Reading a Small Helical Binder Against a DUF4180 Domain

How does a small helical protein hold a surface that is greasy in one place and charged in the next? The target is a DUF4180 domain-containing protein from Leptospira adleri. Its site combines methionines on strands, a helix presenting leucine, tyrosine and glutamate, a polar loop with exposed backbone, and a patch of lysine, asparagine and tyrosine. A binder must bury the greasy parts without leaving the polar ones unpaired. Every structure here, and every gain, loss or tie, is a computed estimate, not a measurement.

Target sequence: MKEIMTEKGMFALFQEGEIYLEDPNSFLEAAYSTSSETMIFSKSNFHEKFYDLRSGFAGEILQKIANYKLRMIILGDFSEYNSKSFQDFIYESNQSGKVIFASDLEEALKLLR
Starting binder sequence: NEEEEEYFFQYSLILMKKFEKVAESNADGEMSPKLAKVLLEYLLKRAEELLKKMPSDPDFNDEELKESIKELIEELKALIKEIEKQ

Structure prediction before any mutation:
Amino acid sequence: MKEIMTEKGMFALFQEGEIYLEDPNSFLEAAYSTSSETMIFSKSNFHEKFYDLRSGFAGEILQKIANYKLRMIILGDFSEYNSKSFQDFIYESNQSGKVIFASDLEEALKLLR
Amino acid sequence: NEEEEEYFFQYSLILMKKFEKVAESNADGEMSPKLAKVLLEYLLKRAEELLKKMPSDPDFNDEELKESIKELIEELKALIKEIEKQ
Repeated sequence: MKEIMTEKGMFALFQEGEIYLEDPNSFLEAAYSTSSETMIFSKSNFHEKFYDLRSGFAGEILQKIANYKLRMIILGDFSEYNSKSFQDFIYESNQSGKVIFASDLEEALKLLR
Repeated sequence: NEEEEEYFFQYSLILMKKFEKVAESNADGEMSPKLAKVLLEYLLKRAEELLKKMPSDPDFNDEELKESIKELIEELKALIKEIEKQ
């Protein structure tokens, strides 16, 4: 994990393969491994079930983010998840500005509140 | 600097918020003692590192902040010991 300074504060950057997020506990450990409130993950850092809304995993993570007053950026290509429900989820999540799905950090910084 | 002082203040607040949330979740039974201990140990490490990096320069209003972080460190150690006895 590398801490980087941005125009919106210090973020914790996790690289591909550096961490594997398969449950809410592993997410909290990642969040507490840094002094930052904002984490940057790659799409592949999350277990694939995160991108299946029926698993409930994304809901559990969003609940932790709200309860622990965190922010998260997930970088990657999400076009393979072409269900209407998942695309609506991404759109609304990006509008909230607390959990951002984006192709790169520059785009994510524009959306992050 | 004022930027350096602001940096230490902001991250001190984040550590205190994180501590309060784990302490609440453990006390409410929503977080297992095992997980709470792991998270508190991460916080303790970060709090000690932050304190070590704080400037010694008396030109900053750092003494109150330093005392606040020292107090947080003592609270962290105390809660970890309490959990270990459970």

The starting binder is modelled with two helices on the site. Its first candidate is compared with this sequence, and each later one with the parent sequence, meaning the best so far.

Does K21I + M31I make this a better binder? Yes, it is predicted to. Binder Lys21, on the first helix, packs on target Asn67 and Tyr68; Ile21 packs on Tyr68 and Lys69. Loop residue Met31 packs on Tyr68, while Ile31 only grazes it and Lys64. Binder Lys17 gains packing on Glu37 and Lys69, though Tyr11 loses a hydrogen bond to the backbone of Met10. A greasy side chain at 21 probably suits Tyr68, but the two mutations are not separated. Both are carried forward.

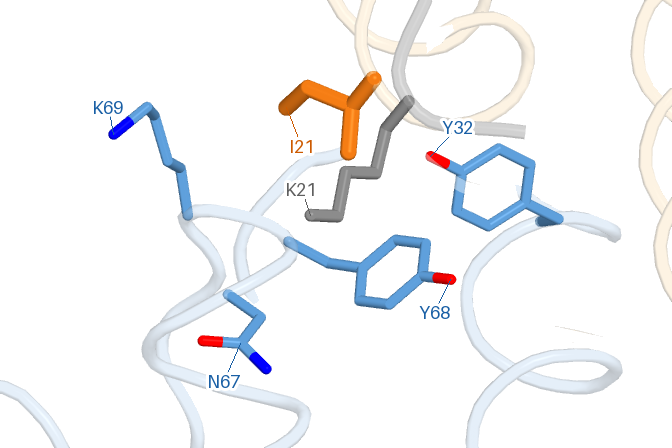
K21I beside target residues Tyr32, Asn67, Tyr68 and Lys69, with the old side chain gray, the new one orange and the target blue. The close-ups each come from a single predicted structure, whose polar contacts are dashed; the text counts only contacts that most of the models share.

When compared with the parent sequence, has E30Y + I31R + L35K improved binding? No, binding is predicted to decline. Loop residues Glu30 and Ile31 touch the target only lightly, and Leu35, on the second helix, packs on Asn25. In the new model the binder sits differently and none of the three replacements keeps a steady contact. Arg31 may be unwelcome near Lys64, since like charges repel, but the blame cannot be divided. The parent sequence stays.

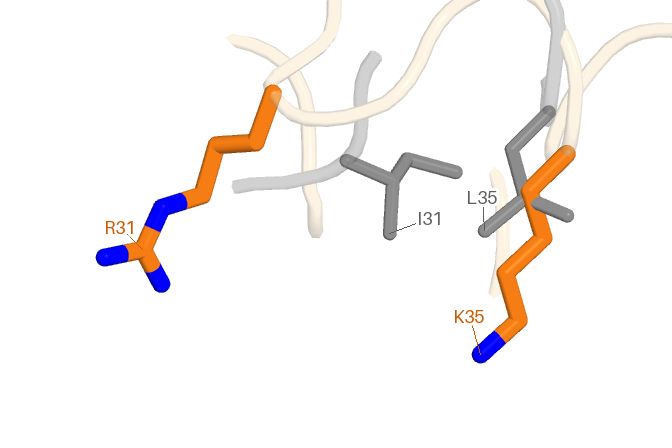
L35K and I31R, with the old binder laid onto the new pose and no target residue close enough to be drawn.

I'm tempted to drop V22L + S25H + Y42L from the panel. Would that mean missing a better binder? Yes, keep it; it is predicted to bind better. Leu22 packs on target Tyr32 as Val22 does, and Leu42 keeps Tyr42's packing on Glu29, Tyr32 and Ser33. Ser25 hydrogen-bonds to Tyr68; His25 instead bonds to the backbone of Asn67 and packs on Asn67 and Tyr68. Elsewhere, Ile14 gains Met10, Leu15 gains Ser35, and Lys18 gains a hydrogen bond to Thr34. The larger, partly polar histidine plausibly helps, though the credit is shared. All three become part of the parent sequence.

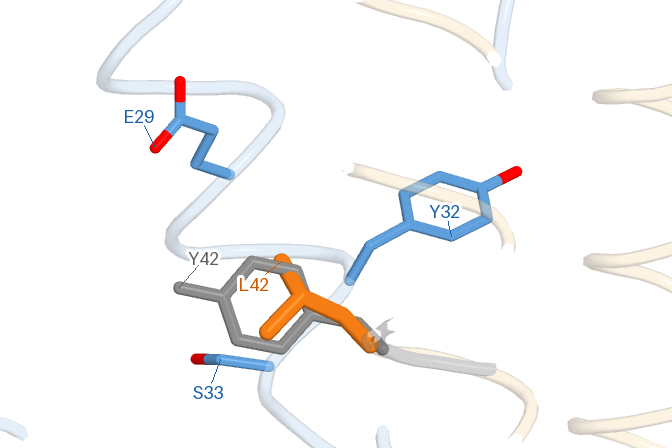
Y42L beside target residues Glu29, Tyr32 and Ser33.

Is it true that I14N + L35F + P58A would leave binding unaffected? Yes, essentially unaffected, by prediction. Ile14 packs on Met10, Ser36 and Glu37; Asn14 gives these up for packing on Ser35 and a hydrogen bond to its backbone. Phe35 keeps Asn25 and adds Leu28 and Glu29. Position 58 touches nothing before or after. The polar bond and the larger ring may offset the lost greasy packing. The parent sequence is unchanged.

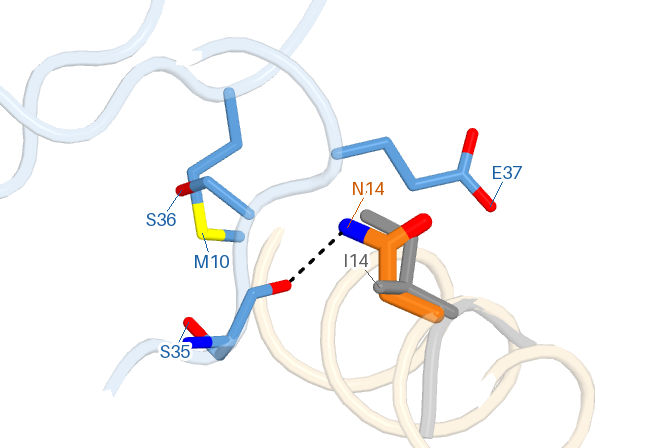
I14N beside target residues Met10, Ser35, Ser36 and Glu37.

Should I expect L35K + R46K to boost binding? No, expect no real change. Lys35 still packs on Asn25. Arg46, on the second helix, forms a salt bridge with Glu3, a hydrogen bond to Ser35 and packing on Ser33 and Thr34; Lys46 keeps only the packing. The contacts alone would suggest a loss, so they don't explain the tie. The parent sequence stays.

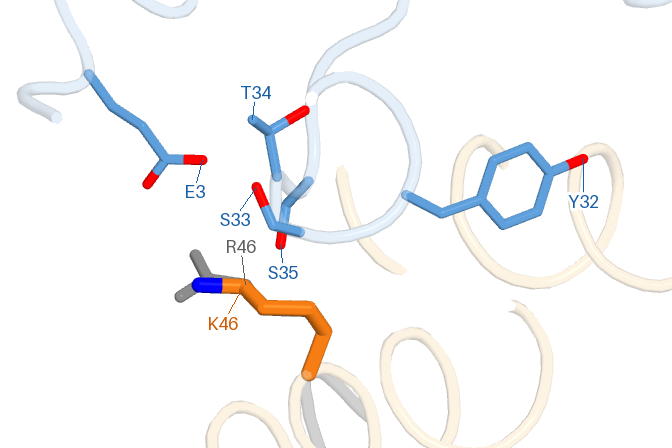
R46K beside target residues Glu3, Tyr32, Ser33, Thr34 and Ser35.

Does I21E + I31D make this a better binder? No, a far worse one is predicted. Ile21 packs on Tyr68 and Lys69, and Ile31 lightly touches Leu28, Lys64 and Tyr68. With two acids there, the model finds no dependable placement. Losing greasy surface beside Tyr68 may matter, yet the nearby lysines might have welcomed acids, so the reason is incomplete. Neither mutation is kept.

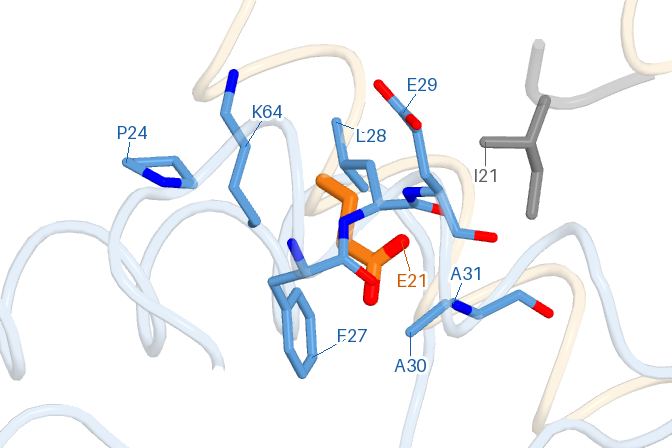
I21E laid onto the earlier design's pose, beside target residues Pro24, Phe27, Leu28, Glu29, Ala30, Ala31 and Lys64.

Has the L15F + I31P version improved on the parent sequence? No, binding is predicted to fall sharply. Leu15 packs on Ser35. In the new model the binder lands elsewhere, with Phe15 on Leu62 and Gln63 and Pro31 without steady contact. Phenylalanine may be too bulky where leucine sits, but proline's rigidity could equally be at fault. The parent sequence stays.

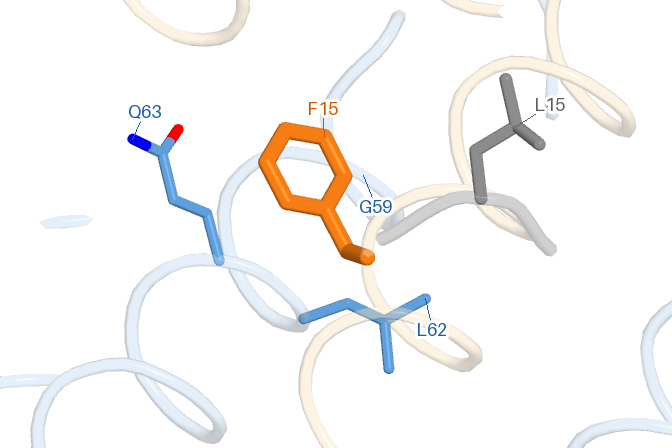
L15F, with the old binder laid onto the new pose, beside target residues Gly59, Leu62 and Gln63.

Would dropping K18I + R46K mean missing a better binder? No, drop it; a steep decline is predicted. Lys18's side chain hydrogen-bonds to the backbone of Ala31, Thr34 and Ser36 and to Thr34, while its own backbone bonds to Tyr32. Ile18 cannot make those side-chain bonds, and the modelled binder moves away, leaving Lys46 without steady contact too. Since R46K is tolerated alongside L35K, suspicion falls on K18I. Both are discarded.

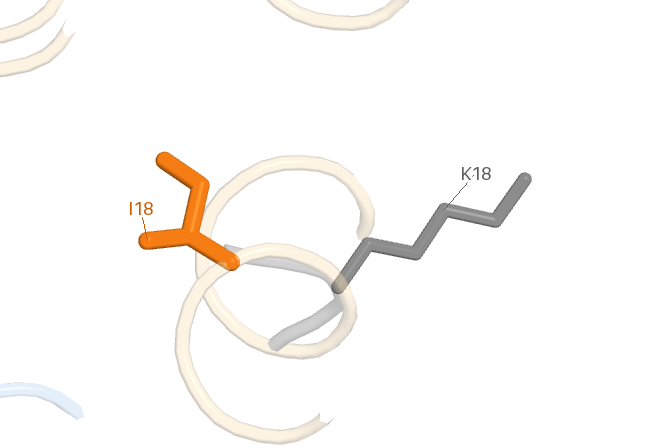
K18I, with the old binder laid onto the new pose and no target residue close enough to be drawn.

Is it true that Y7I + L22A would leave binding unaffected? No, it is predicted to drop severely. Tyr7, near the start of the first helix, packs on Met5 and Met10, and Leu22 packs on Tyr32. In the shifted model, neither Ile7 nor Ala22 holds a steady contact. Both mutations shrink a side chain that covers greasy or aromatic surface, a likely but unseparated cause. The parent sequence stands.

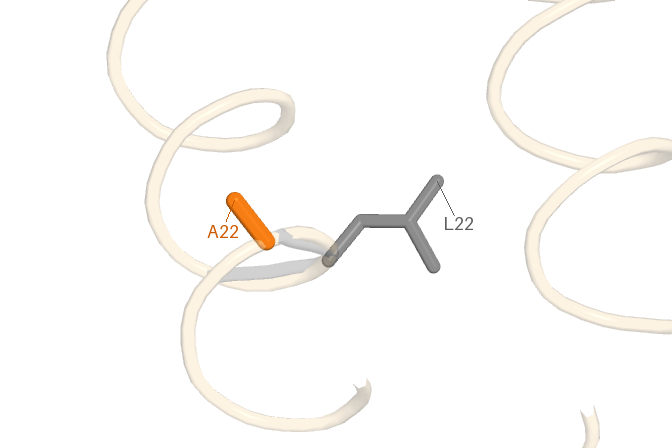
L22A, with the old binder laid onto the new pose and no target residue close enough to be drawn.

Should I expect L22A + L35F + L43A to boost binding? No, expect a severe decline. Leu22 and Leu43 approach Tyr32 from different helices, while Leu35 packs on Asn25. No trustworthy placement emerges for the candidate. Two leucines cut to alanine probably leave Tyr32 poorly covered; L35F is tolerated in earlier company, so it is a weaker suspect. None is carried forward.

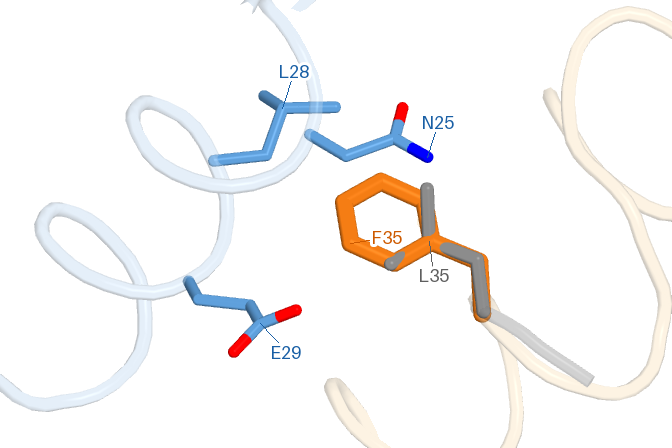
L35F laid onto the earlier design's pose, beside target residues Asn25, Leu28 and Glu29.

Does Y11K + L43A make this a better binder? No, it is predicted to be no different. Tyr11 packs on Glu3, Met10 and Ser35; Lys11 keeps Met10 and Ser35 and forms a salt bridge with Glu3. Ala43 only brushes Tyr32, where Leu43 packs. Ile14 also gains Ser35, and Arg46 gains a hydrogen bond to the backbone of Ser33. The new charge pairing may make up for the thinner greasy contact. The parent sequence remains.

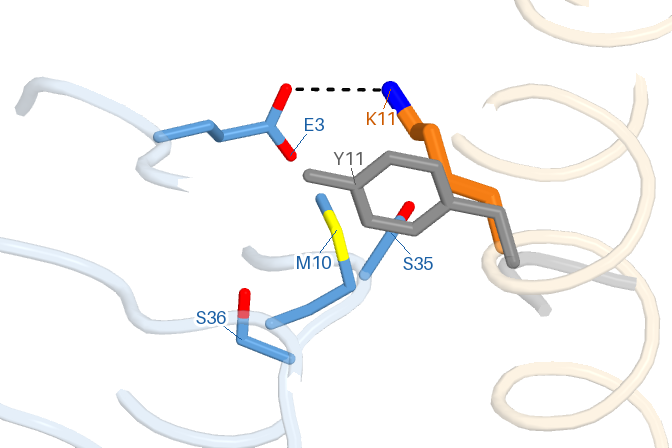
Y11K beside target residues Glu3, Met10, Ser35 and Ser36.

Compared with the parent sequence, does L39R + R46A improve binding? No, it is predicted to be far weaker. Leu39 packs on Leu28, Glu29 and Tyr32. In a different pose, Arg39 packs on Met10 and Ser35 and hydrogen-bonds to Ser35, while Ala46 makes no steady contact. One mutation puts charge in place of a greasy residue and the other removes a charge facing Glu3; either could be responsible. Neither is retained.

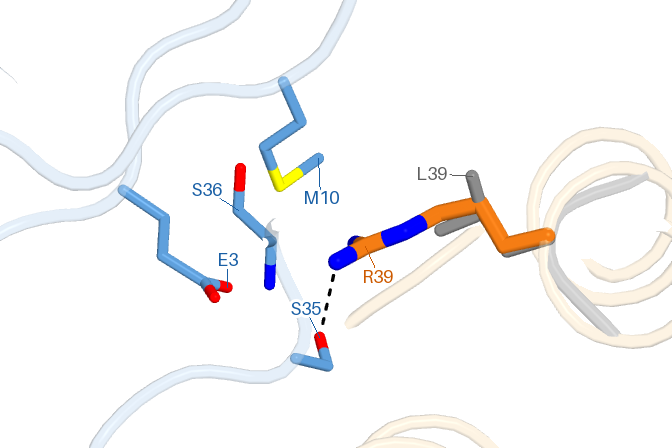
L39R, with the old binder laid onto the new pose, beside target residues Glu3, Met10, Ser35 and Ser36.

If L15Q + K17L is left off the panel, is a better binder missed? No, leave it off; binding is predicted to collapse. Leu15 packs on Ser35, and Lys17 packs on Glu37 and Lys69 with a salt bridge to Glu37. The model gives no reliable placement for the replacements. Leucine cannot pair with Glu37's charge, a plausible part of the loss, though L15Q may contribute. The parent sequence stays.

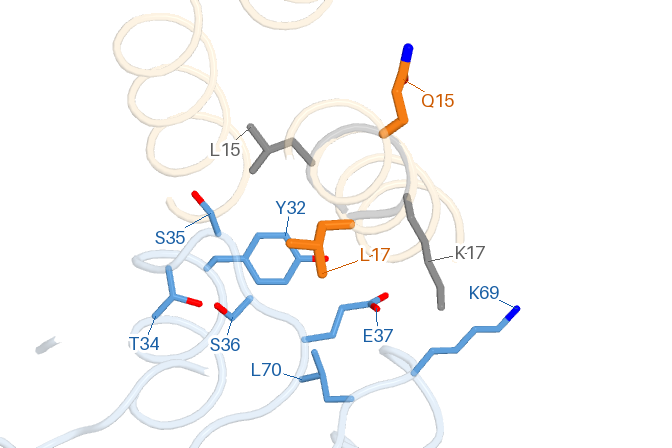
K17L and L15Q laid onto the earlier design's pose, beside target residues Tyr32, Thr34, Ser35, Ser36, Glu37, Lys69 and Leu70.

Would H25Y + L39W leave binding unaffected? No, a large drop is predicted. His25 packs on Asn67 and Tyr68 and hydrogen-bonds to the backbone of Asn67; Leu39 packs on Leu28, Glu29 and Tyr32. With both enlarged, no placement can be trusted. Tryptophan may simply be too big for leucine's place, but H25Y is not cleared. Both are set aside.

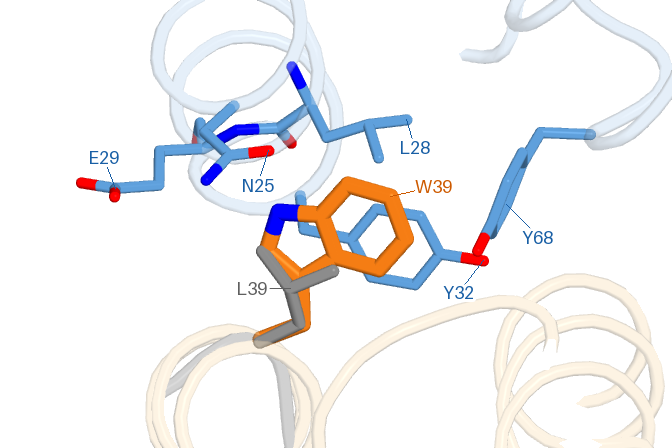
L39W laid onto the earlier design's pose, beside target residues Asn25, Leu28, Glu29, Tyr32 and Tyr68.

Is a boost likely from H25L + R46Y? No, expect a steep decline. The modelled binder shifts, and neither Leu25 nor Tyr46 keeps a steady contact. His25's bond to the backbone of Asn67 goes, as does Arg46's salt bridge with Glu3; Ile14 and Leu15 lose packing as well. Leucine cannot hydrogen-bond through its side chain and tyrosine lacks arginine's charge, so both may hurt. The parent sequence is unchanged.

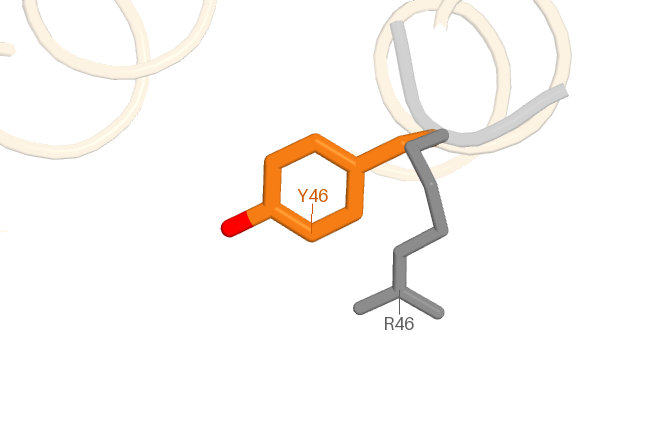
R46Y, with the old binder laid onto the new pose and no target residue close enough to be drawn.

Does E30L + R46E make a better binder? No, a far worse one is predicted. In the parent sequence Glu30 forms a salt bridge with Lys64, hydrogen-bonds to Tyr68 and packs on it, while Arg46 pairs with Glu3. The candidate has no dependable placement. Leu30 cannot pair with Lys64, and Glu46 would bring an acid towards Glu3, so lost and reversed charge is the likely reason. Neither mutation is kept.

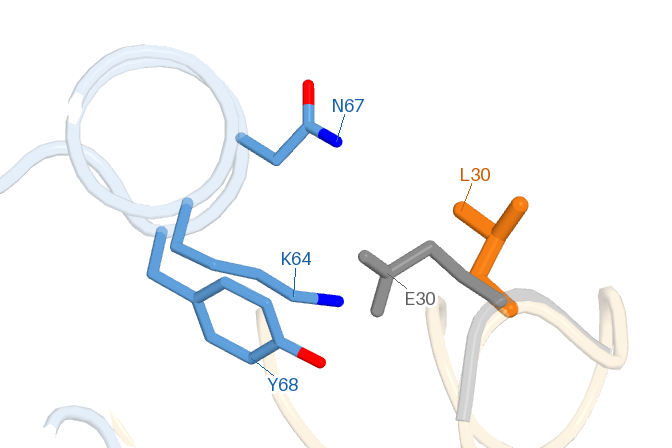
E30L laid onto the earlier design's pose, beside target residues Lys64, Asn67 and Tyr68.

The best design is therefore the parent sequence carrying K21I + M31I + V22L + S25H + Y42L, predicted to be far better than the starting binder.

Best binder sequence: NEEEEEYFFQYSLILMKKFEILAEHNADGEISPKLAKVLLELLLKRAEELLKKMPSDPDFNDEELKESIKELIEELKALIKEIEKQ

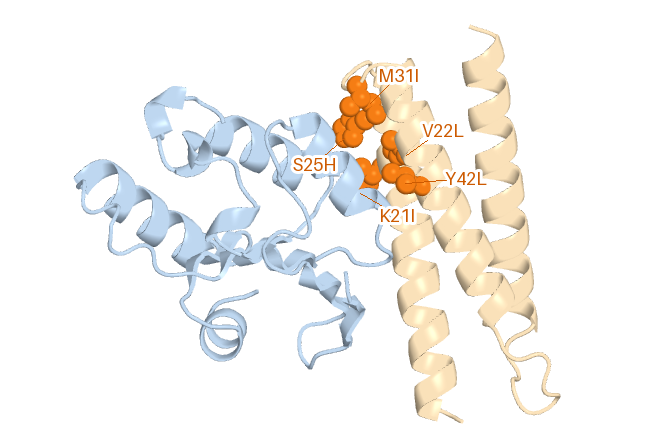
The whole final complex, with the target pale blue, the binder pale orange and the side chains that differ from the start as orange spheres.

What does this target want from a binder? The predictions favor greasy side chains around Tyr32, with leucine at 22, 39 and 42, and tyrosine at 7 over the methionines. They favor isoleucine at 21, beside Tyr68, over lysine or glutamate, and histidine at 25 over serine, tyrosine or leucine. Charge matters at the edges: Lys18 for the loop's backbone, Lys17 for Glu37, Glu30 for Lys64, and a basic residue at 46, near Glu3. Leu15 is also best left alone. Most of these preferences come from mutations tested together, so they are leanings, not proofs. Some positions look forgiving in the right company: 11 accepts tyrosine or lysine, 14 isoleucine or asparagine, 35 leucine, phenylalanine or lysine, and 43 leucine or alanine. The changes to avoid are those that shrink the greasy core, crowd it with tryptophan, or remove or reverse a paired charge.